# An antibody Fv against SETMAR

Our target is the histone-lysine N-methyltransferase SETMAR from Araneoidea, possibly a single domain of it: MRHMFYFFTAPIAPEKRLLLSVNSTALNINLNSWHNGGCPICFFVIQYRPNRQQEWTLVSNNVIPEQNNITITDLSPGSWYSLLITARNDAGSTDAEYKFATLTLSGGNLLLFI

Our starting Fv is: VH: DVQLQESGPSLVKPSQTLSLTCSVTGDSITSDFWSWIRKFPGNRLEYMGYVMSSGRTKYNPSLKSRISITRDTSKNQYYLDLNSVTTEDTATYYCANRHPFYWGQGTLVTVSA VL: DIVLTQSPATLSVTPGNSVSLSCRASQSVSTLLHWYQQKSHESPRLLIKYASSRSSGIPSRFRGRGRGTRFRLSINSVETEDFGMYFCQQSFDDPFTFGGGTKLEIK

A model of the two together, with the target as the first chain:
């Protein structure tokens, strides 16, 4: 019997290039890049911090997949950040951490730094 | 701001169903996760379960099939039903959202013959 | 179930001194660990969400840190209003669970 049980997994984190798009002051997060693991994602928890700080900033208390994209604004140009995303479905939770840098105001191409 | 208010009986007899209502103001119950939490004598807290924005529920396995959490979106209320109670279900019951947790004031429910 | 173990069970402290409360999870909860204060006859009050983010209106003397399985809540220069119960809670995996609590009391 080929369909007696489906083994669902926790959500699967995407590669950074599919997830993130930056400019000098903002980060766009493509929530659709997450693979749901065989069952719908219920919500995301999105936190970020400048590399030199210990405390995380929470983007929103309730981020759901139907929002498709989340934009973080008011970032410092030419600066490194860490991004932590936790995605939850009925099979479990997955956290993934990404590092990114905003572009400089002079147009310096730091977007290629990971 | 979100405000939550519990209502229901303060005394329930063993083997009966404990039924509580949470009235929510300041947010729609379809836009968040809404939960029931109880505190036993002796300061032990138990997360009983929650109803998601989709209407699906998650229950603490320790309560198994005794618990039901439902909602009425037209009244902006959600409900706890706990079946077949015993004196061990005596606790202060709180409604709360999932994150950040806004808590109701709590209602003490005593299960006694 | 993820078990949260809080230590110590009771802390006796003179106002003005600093304390640190511990919460250890039986498995990783990432940063989805929250801290509450509960005074007698009151509802729990959210202090710290997501390991380190203070809730609105919480004084800066409250600081949280940690990720994974080990978390701490620090209270610098304890004030008399800070006495009461402190609980940690995880929201990483179902069922969500609370720690057993730490009672902060006057020495």
């Amino acid at each position: 019997m080929r369909h007696m049980f489906y083994f669902f997994t926790a959500p699967i984190a995407p590669e950074k290039r599919l997830l993130l798009s930056v400019n000098s002051t903002a980060l766009n997060i493509n929530l659709n890049s997450w693979h749901n693991g065989g069952c719908p994602i219920c919500f995301f928890v999105i936190q970020y911090r400048p590399n030199r700080q210990q405390e995380w900033t929470l983007v929103s208390n309730n981020v759901i997949p139907e929002q498709n994209n989340i934009t973080i604004t008011d970032l410092s140009p030419g600066s490194w950040y860490s991004l932590l995303i936790t995605a939850r479905n009925d099979a479990g939770s997955t956290d993934a951490e990404y590092k990114f840098a905003t572009l400089t105001l002079s147009g310096g191409n730091l977007l290629l730094f990971i | 701001d979100v405000q939550l208010q519990e209502s229901g009986p303060s005394l329930v007899k063993p083997s009966q169903t404990l039924s509580l209502t949470c009235s929510v103001t300041g947010d729609s119950i379809t836009s968040d996760f809404w939960s029931w939490i109880r505190k036993f004598p002796g300061n032990r807290l138990e997360y009983m379960g929650y109803v998601m924005s989709s209407g699906r529920t998650k229950y603490n396995p320790s309560l198994k099939s005794r618990i039901s959490i439902t909602r009425d979106t037209s009244k902006n209320q959600y409900y706890l039903d706990l079946n077949s109670v015993t004196t061990e279900d005596t606790a202060t019951y709180y409604c709360a959202n999932r994150h950040p947790f806004y808590w109701g004031q709590g209602t003490l429910v005593t299960v006694s013959a | 179930d993820i078990v949260l173990t809080q230590s110590p069970a009771t802390l006796s402290v003179t106002p003005g001194n600093s304390v640190s409360l511990s919460c250890r999870a039986s498995q990783s909860v990432s940063t989805l660990l929250h801290w509450y204060q509960q005074k007698s006859h009151e509802s729990p009050r959210l202090l710290i969400k997501y390991a380190s983010s203070r809730s609105s209106g919480i004084p800066s003397r409250f600081r949280g840190r940690g990720r994974g399985t080990r978390f701490r809540l620090s209270i610098n220069s304890v004030e008399t209003e800070d006495f009461g119960m402190y609980f940690c809670q995880q929201s990483f995996d179902d069922p969500f669970t609370f720690g057993g609590g730490t009672k902060l009391e006057i020495k």

The site is a face of strands carrying F43, V45, L58 and L84, with charges at R88, D95 and E97 and loops bearing E55, N61, N62 and D90. Target residues have no prefix, while H: and L: mark the binder's heavy and light chains, each numbered sequentially. Every structure and outcome here is computed, not measured. Each mutant is built on the current lead, initially the starting Fv, and compared with it.

## The strand face and its rim

We begin with F to L at H:33, T to V at L:31 and S to R at L:52. This variant looks like a far worse binder in the prediction. Originally, H:F33 rests on F43, and the hydroxyl-bearing L:T31 and L:S52 hydrogen-bond to Q47 and the W56 backbone. Valine cannot hydrogen-bond through its side chain, but with no reliable pose the cause stays open.

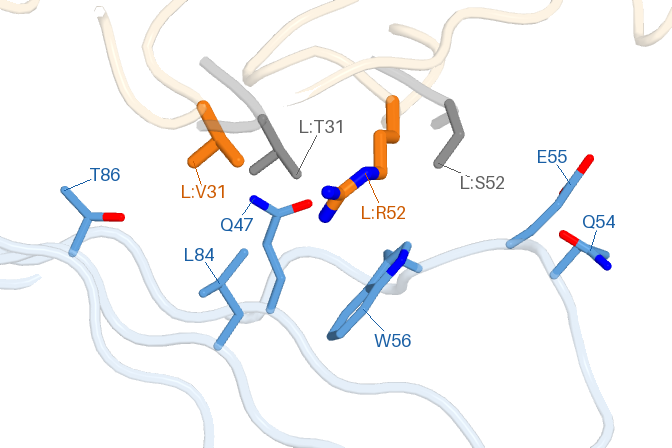
T to V at L:31 and S to R at L:52 near Q47, E55 and W56, with old side chains gray, new ones orange and target residues blue. Throughout, dashed lines are the polar contacts of just the one model drawn; the text follows the consensus of the predictions, so the two can differ.

When we introduce Y to Q at L:50, S to G at L:52 and F to I at L:92, predicted binding declines sharply. The model cannot place this mutant with confidence. Two rings are gone, one covering V45, Q47 and L58, the other T86 and S93, so lost packing is plausible.

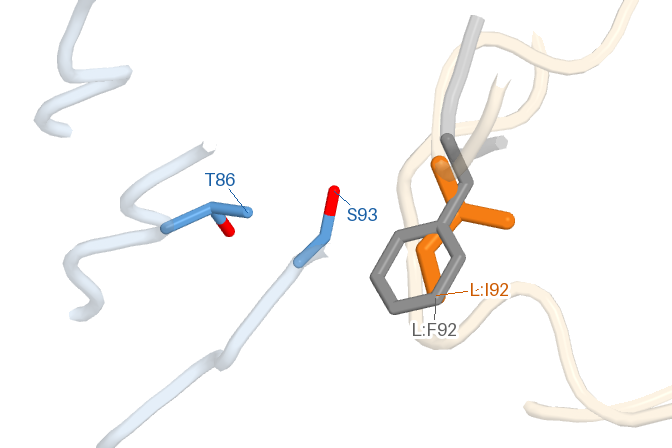
F to I at L:92 beside T86 and S93, overlaid on the lead's pose.

Following K to S at H:58 and S to M at L:52, the target is expected to be bound less well. Serine escapes the nearby charge of R88 but gives up contact with D90. Methionine leans on W56 without the former hydrogen bond, and packing on F43 and T86 thins elsewhere.

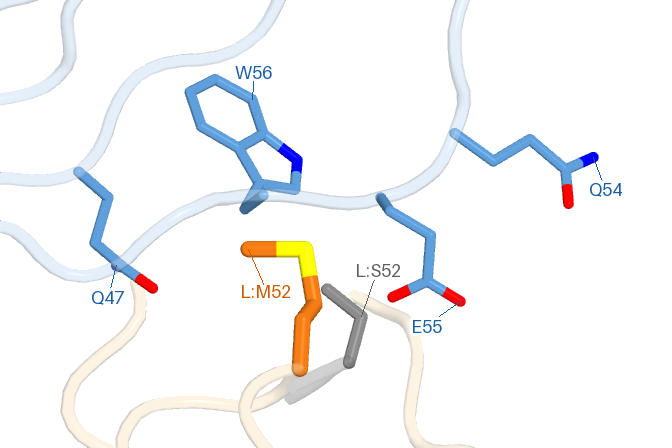
S to M at L:52 beside E55 and W56.

Take R to K at H:56, R to Y at H:98 and Y to M at L:50. The computed consequence is a large loss, and an uncertain pose. Lysine keeps the charge that pairs with D90, so suspicion falls more on H:98, against F43, and on the missing L:50 ring.

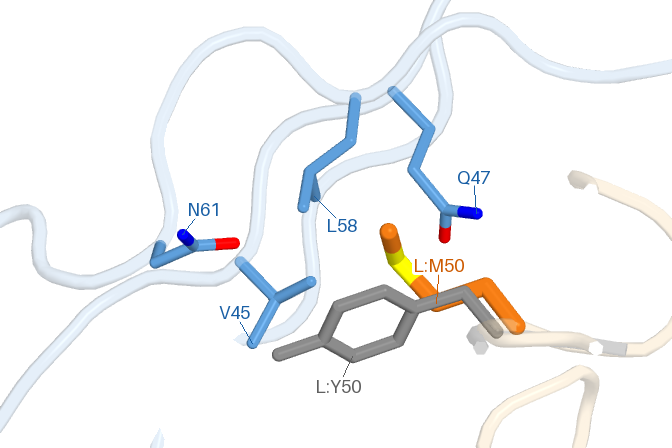
Y to M at L:50 near V45, Q47 and L58, overlaid on the lead's pose.

After S to M at H:31 and R to Y at H:56, the model suggests much looser binding. H:S31 meets N62 through its backbone, which methionine could also do, whereas tyrosine cannot keep the D90 salt bridge. Without a trustworthy pose, that remains conjecture.

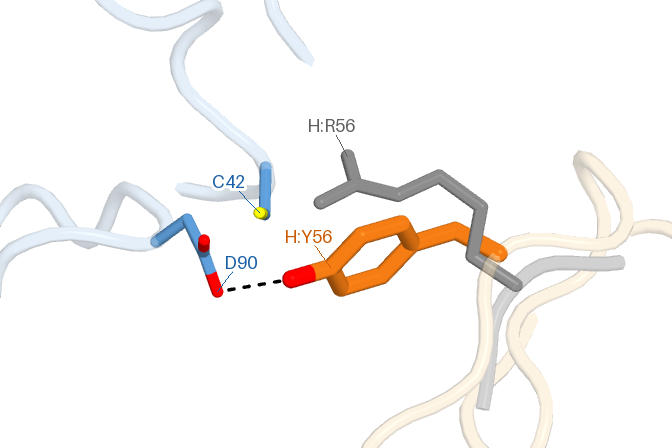
R to Y at H:56 near C42 and D90.

The mutant with D to Y at H:32 and F to L at H:33 is predicted to be neither better nor worse. Tyrosine turns a glancing contact with N62 into packing and a hydrogen bond, while leucine and H:R98 lose their hold on F43. These effects may cancel, and we keep the lead.

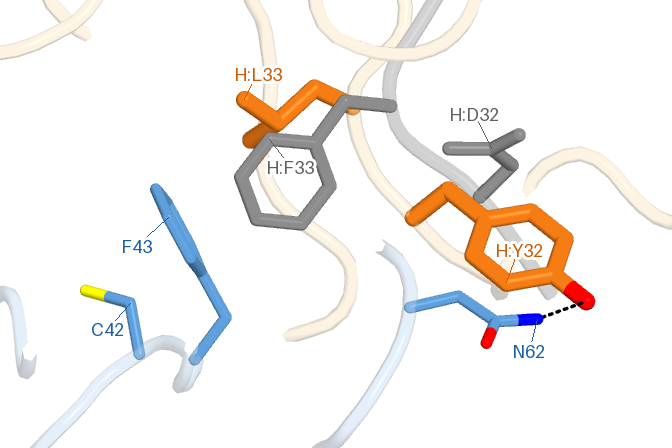
D to Y at H:32 and F to L at H:33 near F43 and N62.

When Y to E at L:50 and S to Y at L:52 go in, modelled binding falls steeply and no dependable pose emerges. A carboxylate probably suits V45 and L58 poorly, and tyrosine may crowd the space by E55 and W56.

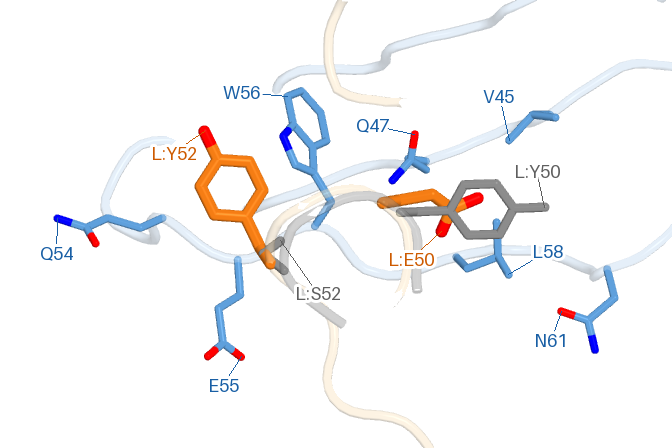
Y to E at L:50 and S to Y at L:52 near V45, W56 and L58, overlaid on the lead's pose.

Following R to Q at H:98 and Y to L at L:50, we expect much weaker binding. The pose is unresolved, and both residues that packed on F43 and the V45 patch are replaced. Leucine is hydrophobic, but may lack the ring's breadth.

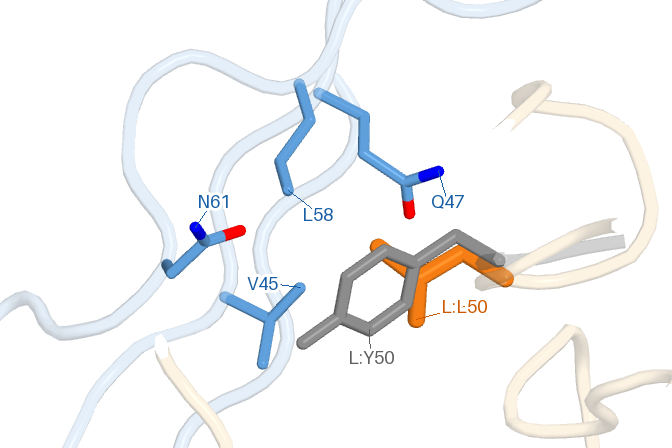
Y to L at L:50 near V45, Q47 and L58, overlaid on the lead's pose.

## Around D90 and D95

Consider R to S at H:56 and K to S at H:58. The predicted consequence is a large loss. Both long, positive side chains reach D90 in the lead, and serines are probably too short, though no firm pose shows this.

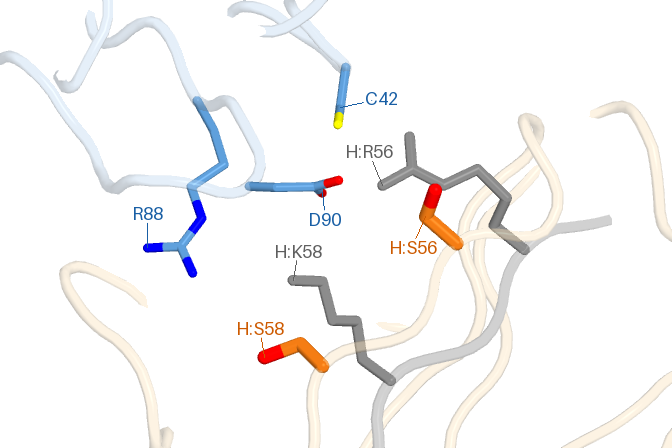
R to S at H:56 and K to S at H:58 near R88 and D90.

After R to Y at H:56, S to N at L:30 and F to N at L:92, binding is computed to be looser. This disturbs the D90 salt bridge, a hydrogen bond to D95 and the ring over T86. The pose is too uncertain to separate them.

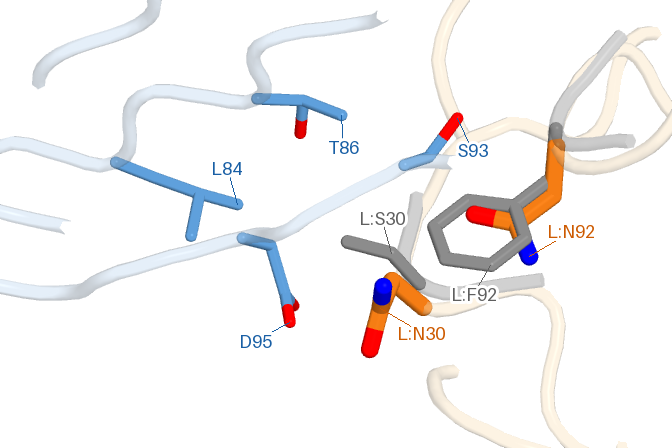
S to N at L:30 and F to N at L:92 near T86 and D95, overlaid on the lead's pose.

The variant with S to N at L:30 and F to H at L:92 looks like a better binder in the model. Asparagine trades serine's hydrogen bond to D95 for packing on L84 and D95. Histidine gives up packing on T86 and S93, keeps the backbone bonds to R88 and S93, and hydrogen-bonds to D95. A polar ring seems to suit this acidic neighbor, though the heavy chain also gains contacts with N62 and I64. Both mutations enter the current lead.

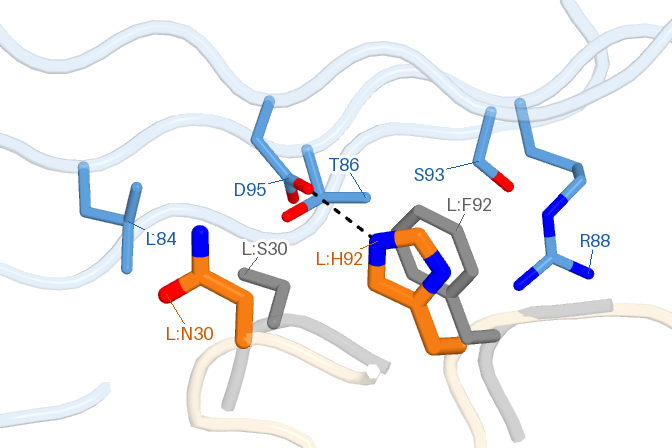
S to N at L:30 and F to H at L:92 near L84, S93 and D95.

## The W56 loop and neighboring strands

When S to G at L:52 and S to Y at L:53 are introduced, predicted binding drops markedly. In the current lead these serines hydrogen-bond to the Q54 and W56 backbones. Glycine makes no lasting contact, tyrosine only grazes L58, and L:Y50 leaves Q47. A new bond from L:K49 to N61 apparently cannot compensate.

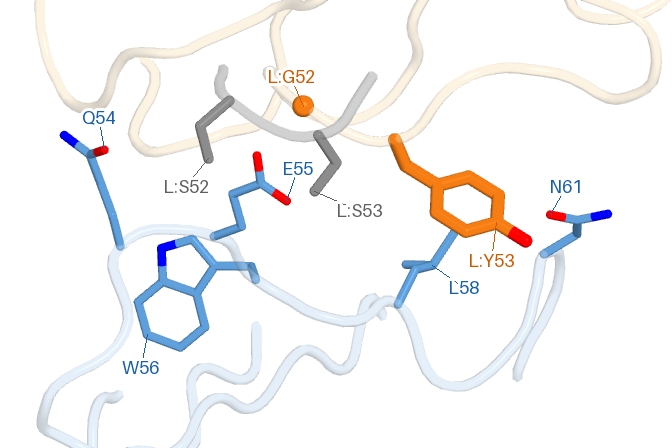
S to G at L:52 and S to Y at L:53 near Q54, W56 and L58.

Following M to G at H:52, Y to H at L:50 and D to Q at L:93, the target should be bound far less well, the model says, without settling on a pose. L:D93 now only brushes the target, so losing methionine from C42 or shrinking the L:50 ring seems likelier to matter.

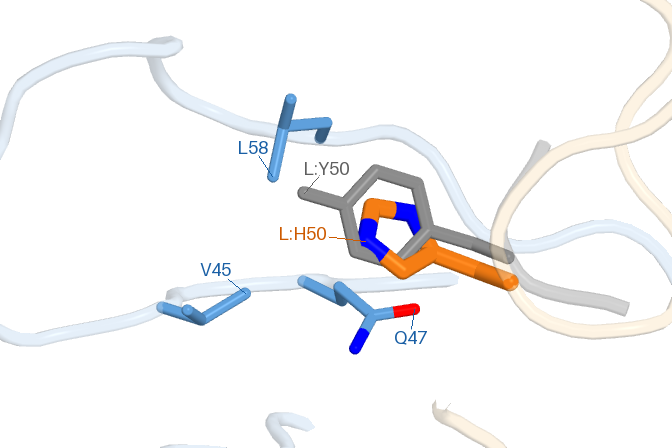
Y to H at L:50 near V45, Q47 and L58, overlaid on the lead's pose.

Take R to V at H:56, N to H at L:30 and H to Q at L:92. The computed consequence is a large loss, with no credible pose. H:R56 now merely skims C42, which points tentatively to the pair fitted around D95.

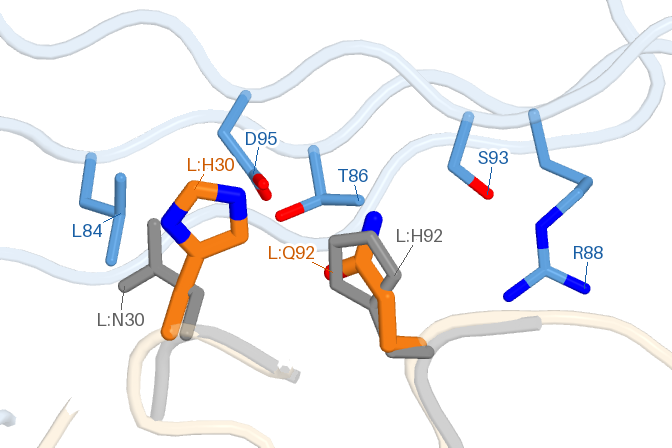
N to H at L:30 and H to Q at L:92 near L84 and D95, overlaid on the lead's pose.

After Y to I at H:50 and T to S at L:31, much looser binding is predicted. H:Y50 lies only lightly against F43 and R88. Serine keeps a hydroxyl for Q47 but lacks a methyl for L84. The pose is unreliable, and these contacts hardly explain so large a drop.

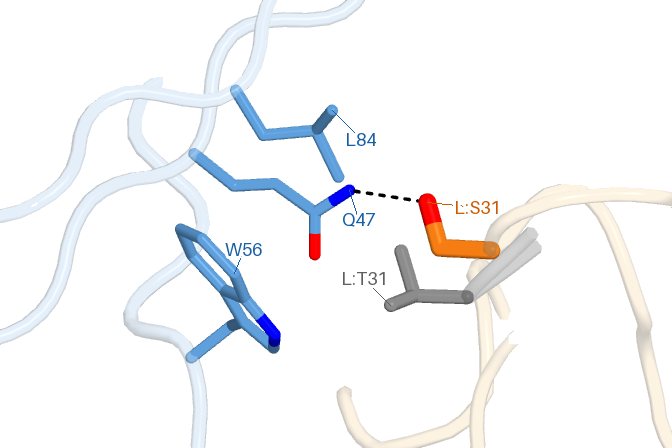
T to S at L:31 near Q47 and L84.

## R88 and the N61 loop

The mutant with R to K at H:56, H to T at H:99 and F to E at L:96 looks like a far better binder in the prediction. Glutamate forms a salt bridge with R88, which phenylalanine only grazed. Threonine turns a faint contact with N61 into a backbone hydrogen bond, while lysine makes no stable contact. H:Y50 and H:D32 gain bonds to R88 and N62, although H:S53 and L:S53 each lose one. Pairing R88 is an appealing explanation, but no mutation is isolated. All three join the current lead.

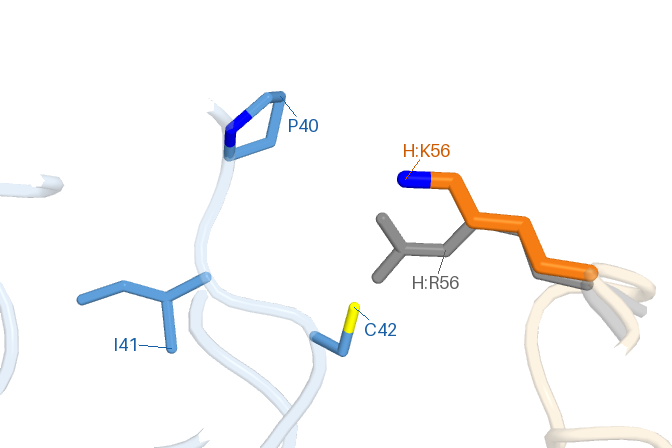
R to K at H:56 near P40, I41 and C42.

When we introduce D to H at H:32, Y to E at H:50 and T to H at H:99, modelled binding declines. H:32 loses its bond to N62, and H:99 only packs on N61. Glutamate engages neither F43 nor R88, so adding an acid nearby seems insufficient without the right reach.

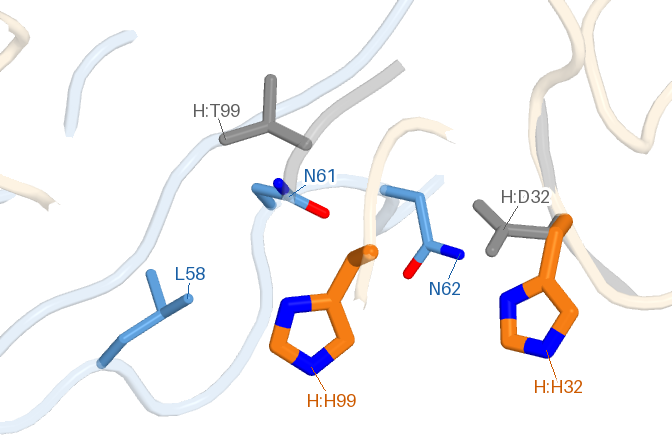
D to H at H:32 and T to H at H:99 near N61 and N62, with the old binder overlaid on the new pose.

Following Y to R at L:50 and E to Y at L:96, we expect far poorer binding. No convincing pose appears, plausibly because the mutant both removes a salt bridge to R88 and puts a charge beside V45 and L58.

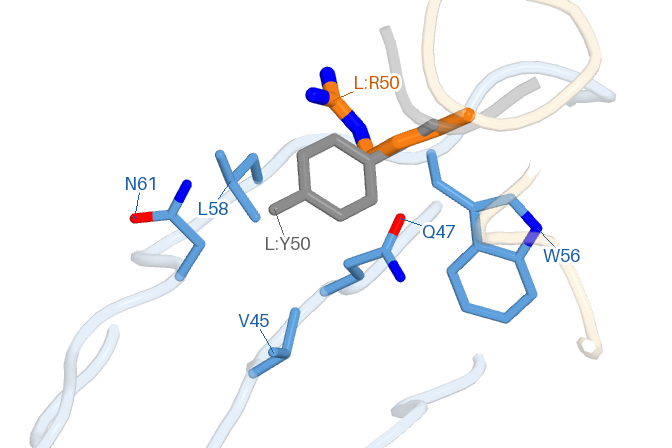
Y to R at L:50 near V45, Q47 and L58.

## The whole interface

The best design carries L:N30, L:H92, L:E96, H:K56 and H:T99. It has a confidently modelled interface and is predicted to bind far better than the start: VH: DVQLQESGPSLVKPSQTLSLTCSVTGDSITSDFWSWIRKFPGNRLEYMGYVMSSGKTKYNPSLKSRISITRDTSKNQYYLDLNSVTTEDTATYYCANRTPFYWGQGTLVTVSA VL: DIVLTQSPATLSVTPGNSVSLSCRASQSVNTLLHWYQQKSHESPRLLIKYASSRSSGIPSRFRGRGRGTRFRLSINSVETEDFGMYFCQQSHDDPETFGGGTKLEIK

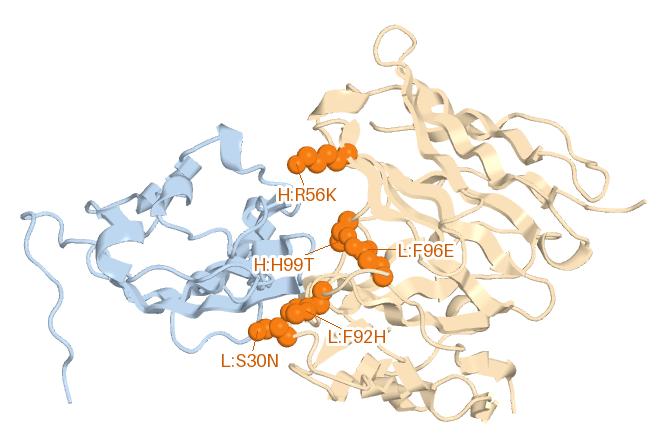
The final complex, with the target pale blue, the binder pale orange and side chains that differ from the start as orange spheres.

So what does this target want? The predictions favor acids at L:94 and L:96 and a tyrosine at H:50 around R88. They favor polar partners for D95, asparagine at L:30 and histidine at L:92, and positive charges at H:58 and L:67 for D90 and E97. H:F33 and H:R98 cover F43, while H:D32 and the backbone of H:T99 hydrogen-bond to N62 and N61.

On the strand face, they favor L:Y50 over V45, Q47 and L58, with L:T31 beside it. Every mutant replacing that tyrosine fares far worse in the model, though each carries other mutations too. With the same caution, the predictions argue against swapping the small serines at L:52 and L:53 for glycine or bulky residues, stripping the positive charges near D90, or leaving R88 short of acidic partners.